# Mutational analysis of a nanobody designed against an AlpA family regulator

The target was an AlpA family transcriptional regulator from Pseudomonadota.

Target sequence: MAQQFQEALIRKRAVLEMTGWSNSTLYNRIATGHFKPGVKVGSRMVAWPRSEVEAYIQARIAERDVEIGGAA

Starting nanobody, numbered sequentially along the chain: EVQLLESGGGEVQPGGSLRLSCAASGFTVSDSDMSWYRQAPGKQREWVSIIFSSGTIKYAESVKGRFTISRDNAKNTLYLQMSSLRAEDTAVYYCARIEADDDDEFSFFVRWYWGQGTLVTVKP

Folding the sequences together gives this model.
Amino acid sequence: MAQQFQEALIRKRAVLEMTGWSNSTLYNRIATGHFKPGVKVGSRMVAWPRSEVEAYIQARIAERDVEIGGAA
Amino acid sequence: EVQLLESGGGEVQPGGSLRLSCAASGFTVSDSDMSWYRQAPGKQREWVSIIFSSGTIKYAESVKGRFTISRDNAKNTLYLQMSSLRAEDTAVYYCARIEADDDDEFSFFVRWYWGQGTLVTVKP
Repeated sequence: MAQQFQEALIRKRAVLEMTGWSNSTLYNRIATGHFKPGVKVGSRMVAWPRSEVEAYIQARIAERDVEIGGAA
Repeated sequence: EVQLLESGGGEVQPGGSLRLSCAASGFTVSDSDMSWYRQAPGKQREWVSIIFSSGTIKYAESVKGRFTISRDNAKNTLYLQMSSLRAEDTAVYYCARIEADDDDEFSFFVRWYWGQGTLVTVKP
């Protein structure tokens, strides 16, 4: 992989902006095991590794591309 | 004060059935999002099924058509009816209550309250 990105912890607002999710969608995906909960980074703060959010997005793109390529 | 007590695990032959129960105290099951998870030896805990407080139900693809989640509000109890059991279903099964605290747009806590787990063994 030639791509390189700086690992960072991003907060809920950035996750929602990157994914296009509503707050309730974020919750539902976490509650059903389709997205990891945030890492606790303070007493009342959670954040997500940027790489995890980007990996999720790439997985969704790959899933769509498989479906377009056919059922076989 | 929240307590979840699973029961109903045991050994079963392939193709067999079990019903797991999760007796809850310290909260009302019907007002909560309630879920089942499982953890096979050497693997991470994985989601199995959820019943949201609204009554909406979802299943992991691996168990659809074989497992049924339900609740009995009078007994404050969550159930998982398992049928057509396979060797890969062998795991410790955990009952969970899920809640989210969202105090502002910058913080979001999802909290799981877990039971002790009940072992389901499907013989090879």

All structures and binding effects were computed rather than measured.

## Round 1: D101→E

The predicted binding verdict for D101→E in the binder was steady. Neither acidic side chain made a lasting target contact from this CDR3 position, which may explain why the extra methylene mattered little. Binder F108 lost contact with target N23, and the starting design remained the parent sequence.

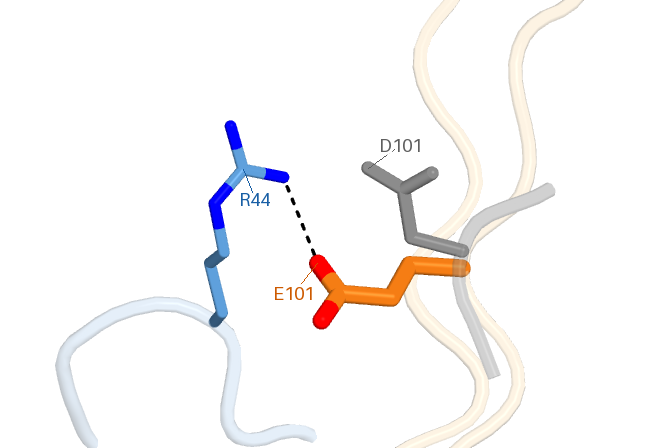
D101→E is shown with target R44, with the old side chain in gray, the new one in orange and the target residue in blue. In every panel, a dashed line is a polar contact in that particular model; a bond that most other predictions lack is treated as absent in the text.

## Round 2: D33→S and I50→T

With D33→S and I50→T engineered in, the nanobody was predicted to be a looser partner. In CDR1, D33 had hydrogen-bonded to target Y27 and rested against it, while I50 in CDR2 only grazed target A31 and T32. The variant could not be placed reliably on the target and was dropped. Loss of the aspartate's hydrogen bond was a plausible cause, although the mutations were not separated.

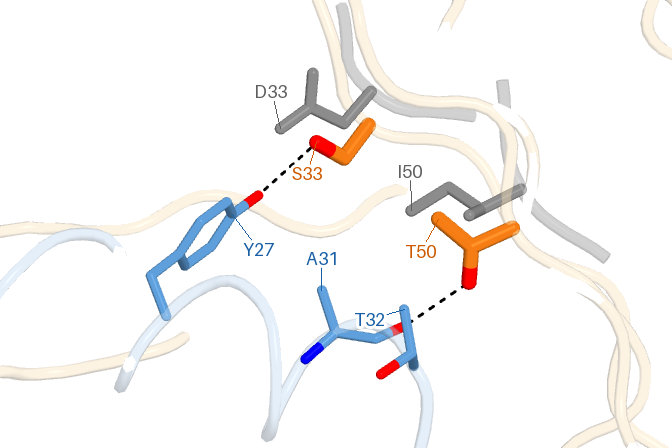
D33→S and I50→T are shown with target Y27, A31 and T32.

## Round 3: D102→F and F106→D

Against the parent sequence, D102→F with F106→D was computed to bind better. In CDR3, position 102 traded a salt bridge with target K12 and a hydrogen bond to N23 for ring packing against target N23 and Y27. F106 had only brushed target R11 and V46, whereas D106 formed a backbone hydrogen bond to R11.

Binder S107 gained a backbone hydrogen bond to target K12, and binder F108 reached target I30 and W48 while leaving N23. Binder W47 and F109 lost contact with target H34 and V46, respectively. A ring beside a tyrosine and an acid beside a basic patch both made chemical sense, but neither could be credited alone. Both entered the parent sequence.

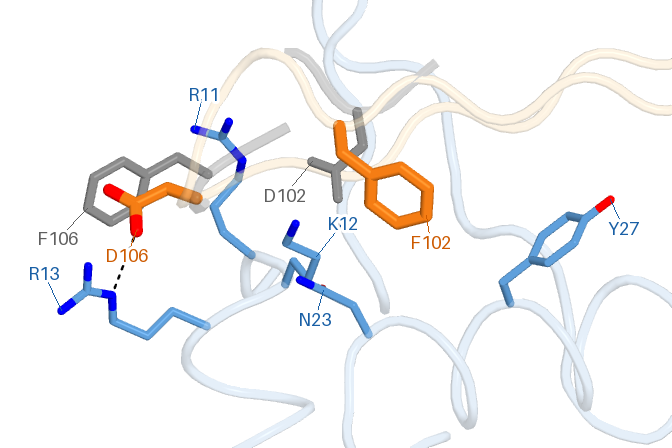
D102→F and F106→D are shown with target R11, K12, R13, N23 and Y27.

## Round 4: F52→L and F102→D

Compared with the parent sequence, F52→L with F102→D produced looser predicted binding. The F52 ring in CDR2 had lain against target Y27 and N28, where leucine held no stable contact. The restored D102 gave up the packing against target N23 and Y27 and only skimmed K12, while binder F108 lost target W48. Removing either ring could have been responsible, and neither mutation was kept.

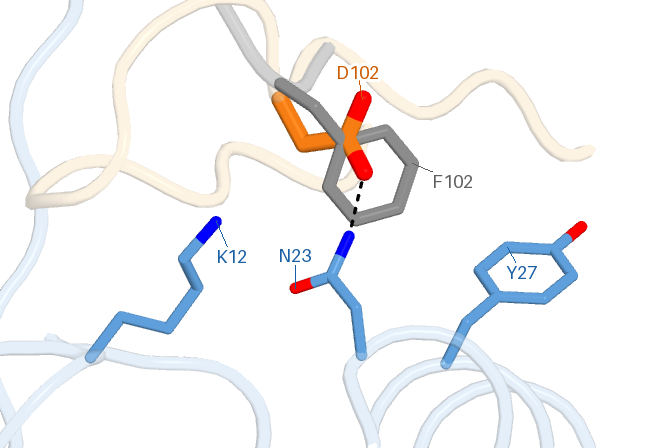
F102→D is shown with target K12, N23 and Y27.

## Round 5: F102→G

Under F102→G, the modelled interface became weaker. Glycine had no side chain to set against target N23 and Y27. Binder F52 also lost target Y27, and binder D106 and S107 lost their backbone hydrogen bonds. Gains elsewhere, including a salt bridge from D106 to target R11, did not compensate. Phenylalanine was retained, and probably both supplied packing and restrained the loop more than glycine could.

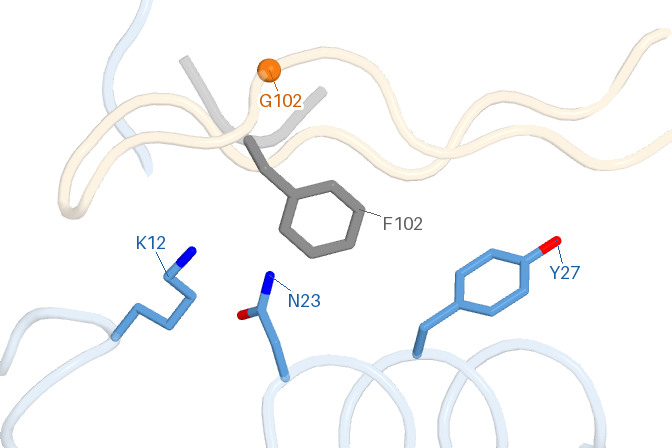
F102→G is shown with target K12, N23 and Y27.

## Round 6: S107→M

For S107→M, the predicted binding verdict was neutral. Methionine kept this CDR3 position's backbone hydrogen bond to target K12 and added packing against R44. Binder E105 gained a backbone hydrogen bond to target K12 as binder D106 lost its own to R11. These changes may have offset one another, and the parent sequence stood.

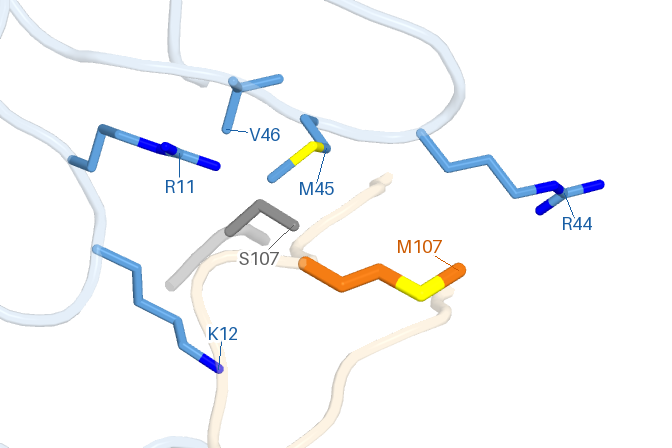
S107→M is shown with target R11, K12, R44, M45 and V46.

## Round 7: I98→W and S107→W

The verdict on I98→W with S107→W was that predicted binding worsened. In CDR3, W98 added target I30 to the isoleucine's contacts with Y27 and A31. W107 spread over target R11, V41, M45 and V46 but lost the backbone hydrogen bond to K12.

New backbone pairings formed with target R13 and V46, yet binder D101 lost a salt bridge to target R44, D106 its bond to R11, and F108 its contact with L26. The bulky indoles may have rearranged the loop at a cost that outweighed the added packing. Neither was kept.

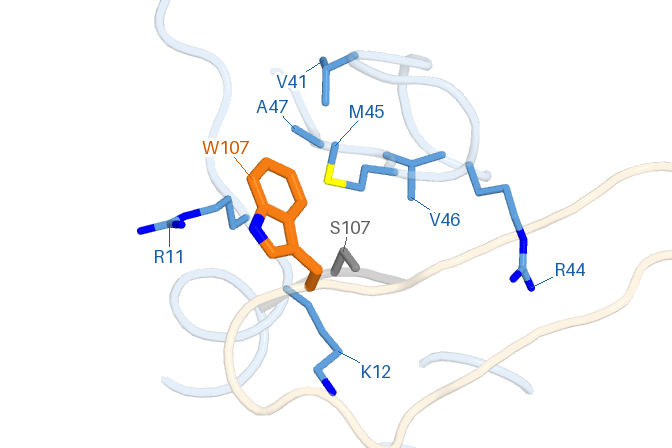
S107→W is shown with target R11, K12, V41, M45 and V46.

## Round 8: I98→L and S107→D

With I98→L and S107→D introduced, the nanobody was predicted to be an essentially unchanged partner. Leucine met target Y27 and A31 as isoleucine had, and D107 preserved the hydrogen bond to target K12, which used its backbone. A new salt bridge between binder E105 and target R13 brought no evident net benefit, so the parent sequence was retained.

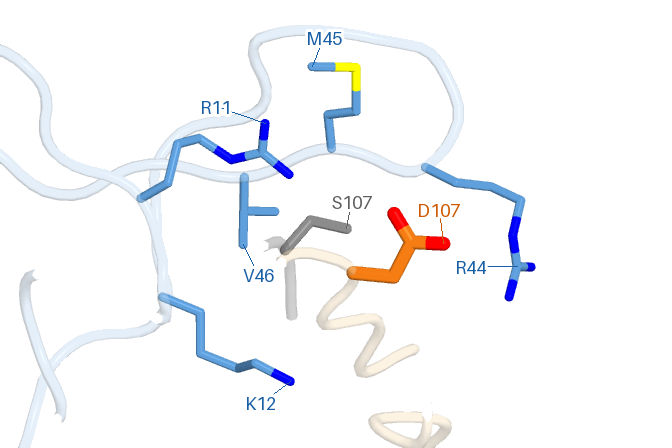
S107→D is shown with target R11, K12, R44, M45 and V46.

## Round 9: F52→N

Relative to the parent sequence, F52→N was computed to bind worse. The small polar amide did not replace the ring's contacts with target Y27 and N28, and binder D106 lost its backbone hydrogen bond to target R11. This single mutation suggested that the broad nonpolar face of F52 suited this part of the target helix, and F52 stayed.

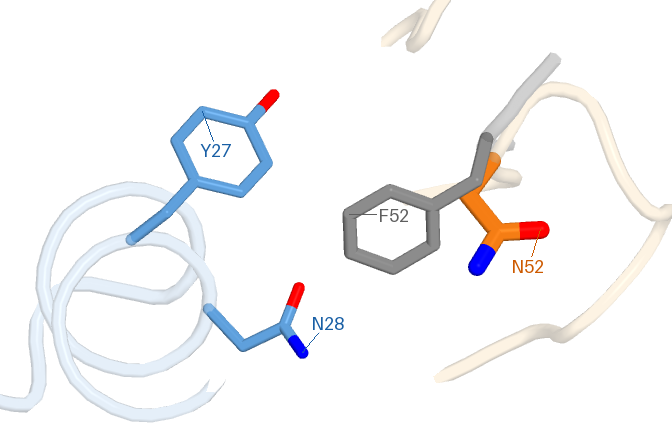
F52→N is shown with target Y27 and N28.

## Round 10: D33→Y

Compared with the parent sequence, D33→Y produced far looser predicted binding. No dependable binding orientation emerged, so the tyrosine's contacts were unknown. The short aspartate had hydrogen-bonded to target Y27, and a large ring probably could not reproduce that geometry. The mutation was discarded.

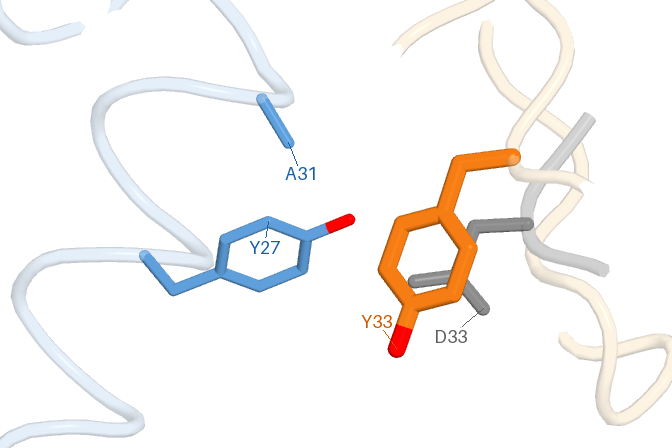
D33→Y is shown with target Y27 and A31.

## Round 11: A100→Y and F108→D

Under A100→Y and F108→D, the predicted interface became weaker. In CDR3, Y100 touched target Y27 as alanine had. F108 had nestled among target K12, L26, Y27, I30 and W48, whereas D108 retained only K12, now with a salt bridge. Binder D106 also lost its bond to target R11. Placing a charge in a largely hydrophobic site was the likelier cause, though Y100 could have contributed. Both mutations were rejected.

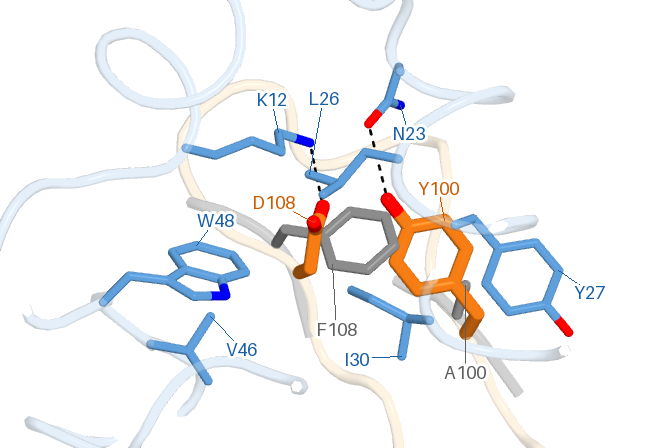
F108→D and A100→Y are shown with target K12, L26, Y27, I30 and W48.

## Round 12: D33→I and E105→R

For D33→I with E105→R, the predicted verdict was strongly unfavorable. The complex could not be modelled with confidence, and the pair was dropped. Isoleucine's side chain could not supply the aspartate's hydrogen bond to target Y27. In CDR3, E105 had only brushed target K12, but arginine there might have been repelled by that basic region.

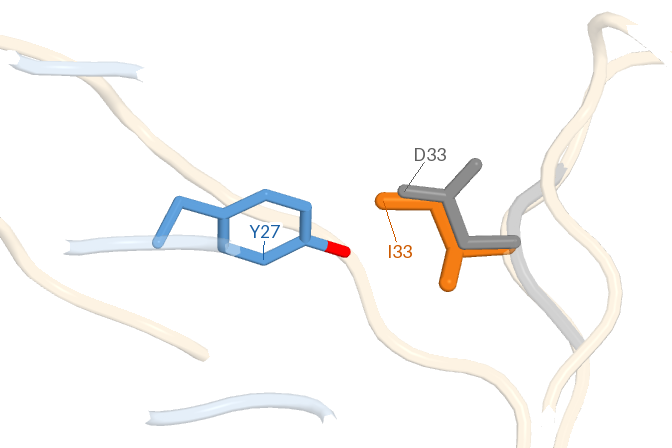
D33→I is shown with target Y27, with the variant laid onto the earlier design's pose.

## Round 13: I50→H and F108→D

The verdict on I50→H with F108→D was that computed binding worsened. No reliable arrangement of the complex was found. Aspartate presumably forfeited the hydrophobic contacts of F108, as in round 11, while the effect of a polar ring at position 50, near target A31 and T32, remained unresolved. The parent sequence was unchanged.

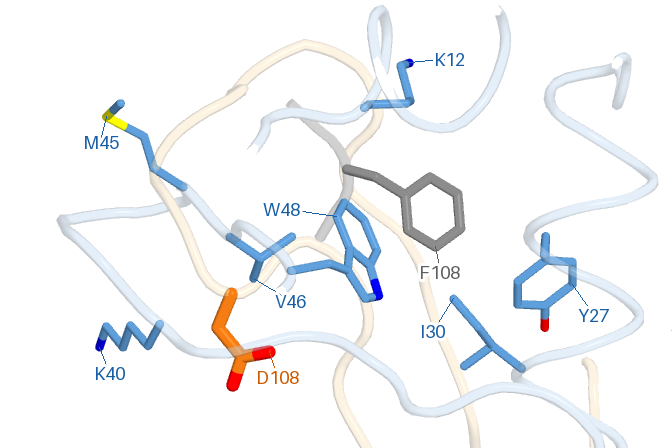
F108→D is shown with target K12, Y27, I30, V46 and W48, with the variant superimposed on the earlier design's pose.

## Round 14: S107→D and V110→N

With S107→D and V110→N built in, the nanobody was predicted to be a much looser partner. It had no trustworthy placement on the target and was set aside. Because S107→D had been tolerated in round 8, suspicion fell on V110→N. This CDR3 valine had rested against target Y27, where a polar amide was probably a poor substitute.

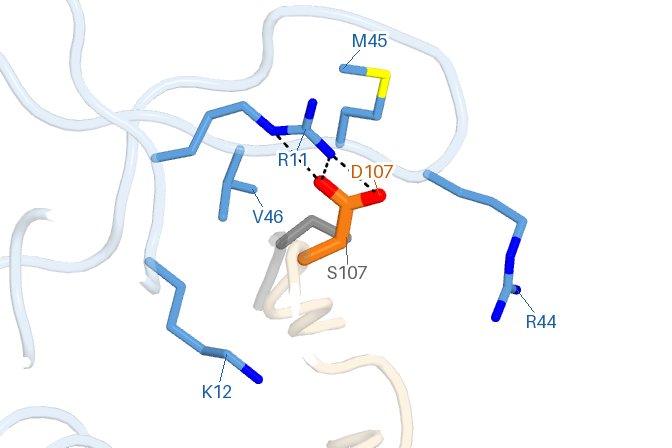
S107→D is shown with target R11, K12, R44, M45 and V46.

## Round 15: F52→Y and S107→V

Set against the parent sequence, F52→Y with S107→V was computed to bind worse. Y52 stayed against target N28 and hydrogen-bonded to it, but left Y27. V107 contacted target R44 and lost the backbone hydrogen bond to K12. Binder D106 lost its bond to target R11, while framework W47 regained target H34. Either the shifted ring or the altered loop could have explained the decline, and neither mutation was kept.

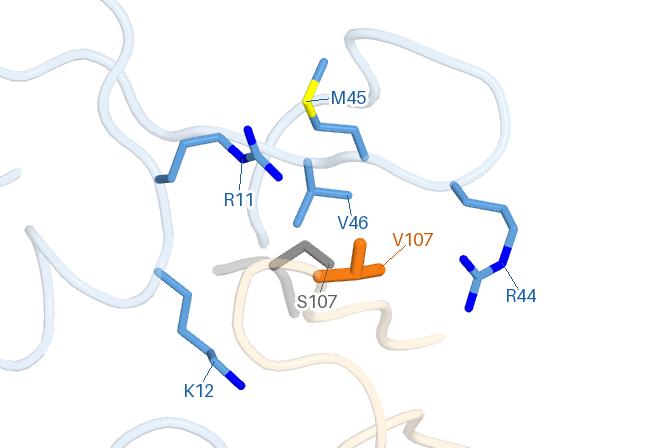
S107→V is shown with target R11, K12, R44, M45 and V46.

## Round 16: F52→I and D106→E

Compared with the parent sequence, F52→I with D106→E gave looser modelled binding. Isoleucine lost target Y27 and scarcely reached N28, while E106 replaced the backbone hydrogen bond to target R11 with a salt bridge. The earlier variants at position 52 pointed to the missing ring as the probable cause. The pair was not carried forward.

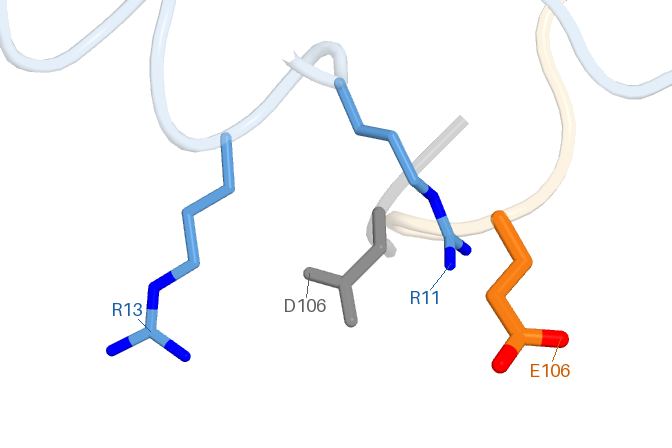
D106→E is shown with target R11 and R13.

## Round 17: F108→L

Under F108→L, the predicted interface became stronger. Leucine kept target L26 and Y27 but gave up K12, I30 and W48, so its own contacts did not explain the gain. Elsewhere, binder E105 formed a salt bridge with target R13, and binder S107 hydrogen-bonded to the backbone of target V46. A smaller hydrophobic side chain may have let the loop settle more favorably. L108 entered the parent sequence.

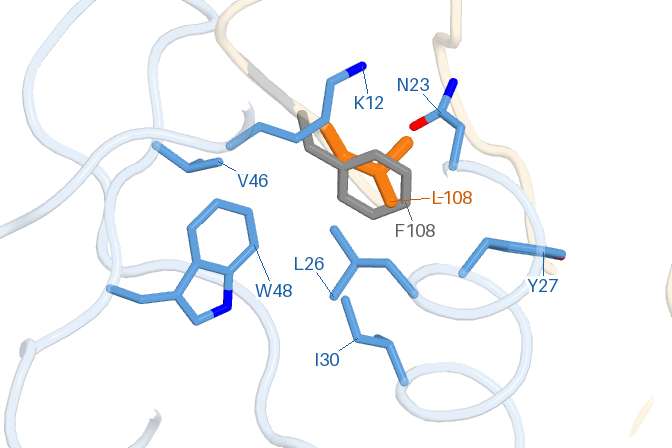
F108→L is shown with target K12, L26, Y27, I30 and W48.

## Round 18: D101→E and L108→M

For D101→E with L108→M, the predicted binding verdict was favorable. Position 101 had no persistent target contact before or after, whereas M108 added target K12 and N23 to L26 and Y27. Binder D103 gained a salt bridge with target K12 and a hydrogen bond to N23, and binder I98 gained a backbone hydrogen bond to target Y27. Binder F102 left target N23 and Y27, and S107 lost its bond to target K12.

The flexible methionine was the likelier contributor, since D101→E alone had been neutral, although in a different parent sequence. Both mutations were kept.

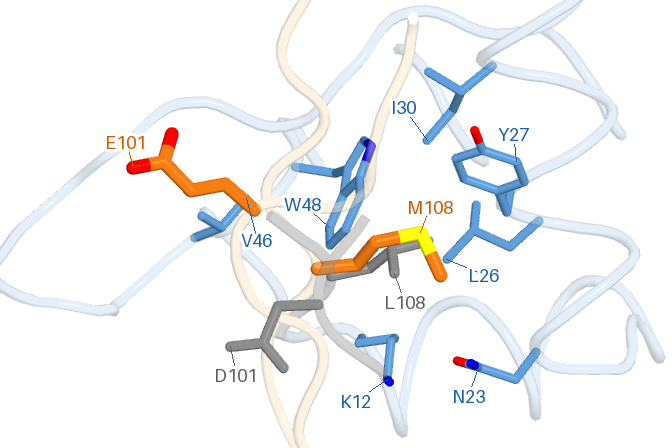
L108→M and D101→E are shown with target K12, N23, L26 and Y27.

## The resulting design

The best design came from round 18 and differed from the start by D101→E, D102→F, F106→D and F108→M. It was predicted to bind far better than the starting nanobody, with moderate confidence in the modelled interface.

Final sequence: EVQLLESGGGEVQPGGSLRLSCAASGFTVSDSDMSWYRQAPGKQREWVSIIFSSGTIKYAESVKGRFTISRDNAKNTLYLQMSSLRAEDTAVYYCARIEAEFDDEDSMFVRWYWGQGTLVTVKP

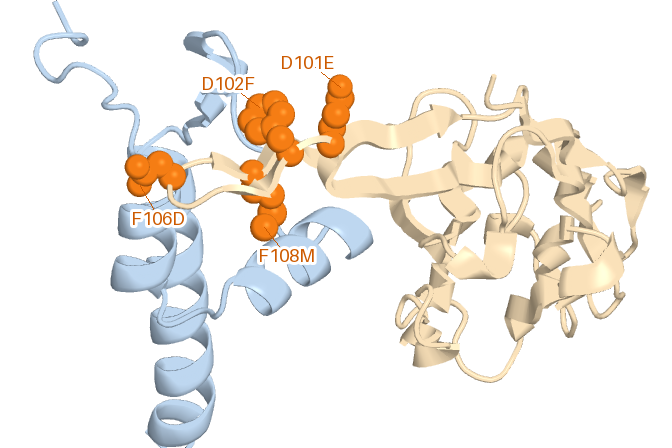
The final complex is shown with the target in pale blue, the binder in pale orange and the side chains that differ from the start as orange spheres.

## What the predictions favored

The predictions favored a binder that surrounded target Y27 and its helix. This meant a short hydrogen-bond acceptor at D33, phenylalanine at 52, and nonpolar side chains at I98, A100 and V110. Position 108 did best with a hydrophobic, nonaromatic residue, leucine or methionine. Phenylalanine was preferred to glycine at 102, although it finally lay against target R44 and V46. Binder Y37, W47, F109 and W112 also contacted the target but were never varied.

Facing the target's basic R11, K12 and R13, the favored design placed an acidic stretch, D103 to D106, that combined salt bridges with backbone hydrogen bonds. Binder position 107 tolerated serine, methionine or aspartate, and position 101 accepted either acid.

The predictions argued against replacing D33 or F52. Less directly, because the evidence came from paired mutations, they also disfavored aspartate at 108, asparagine at 110, and tryptophans at 98 and 107 together. Added bulk or a new salt bridge did not in itself ensure tighter predicted binding.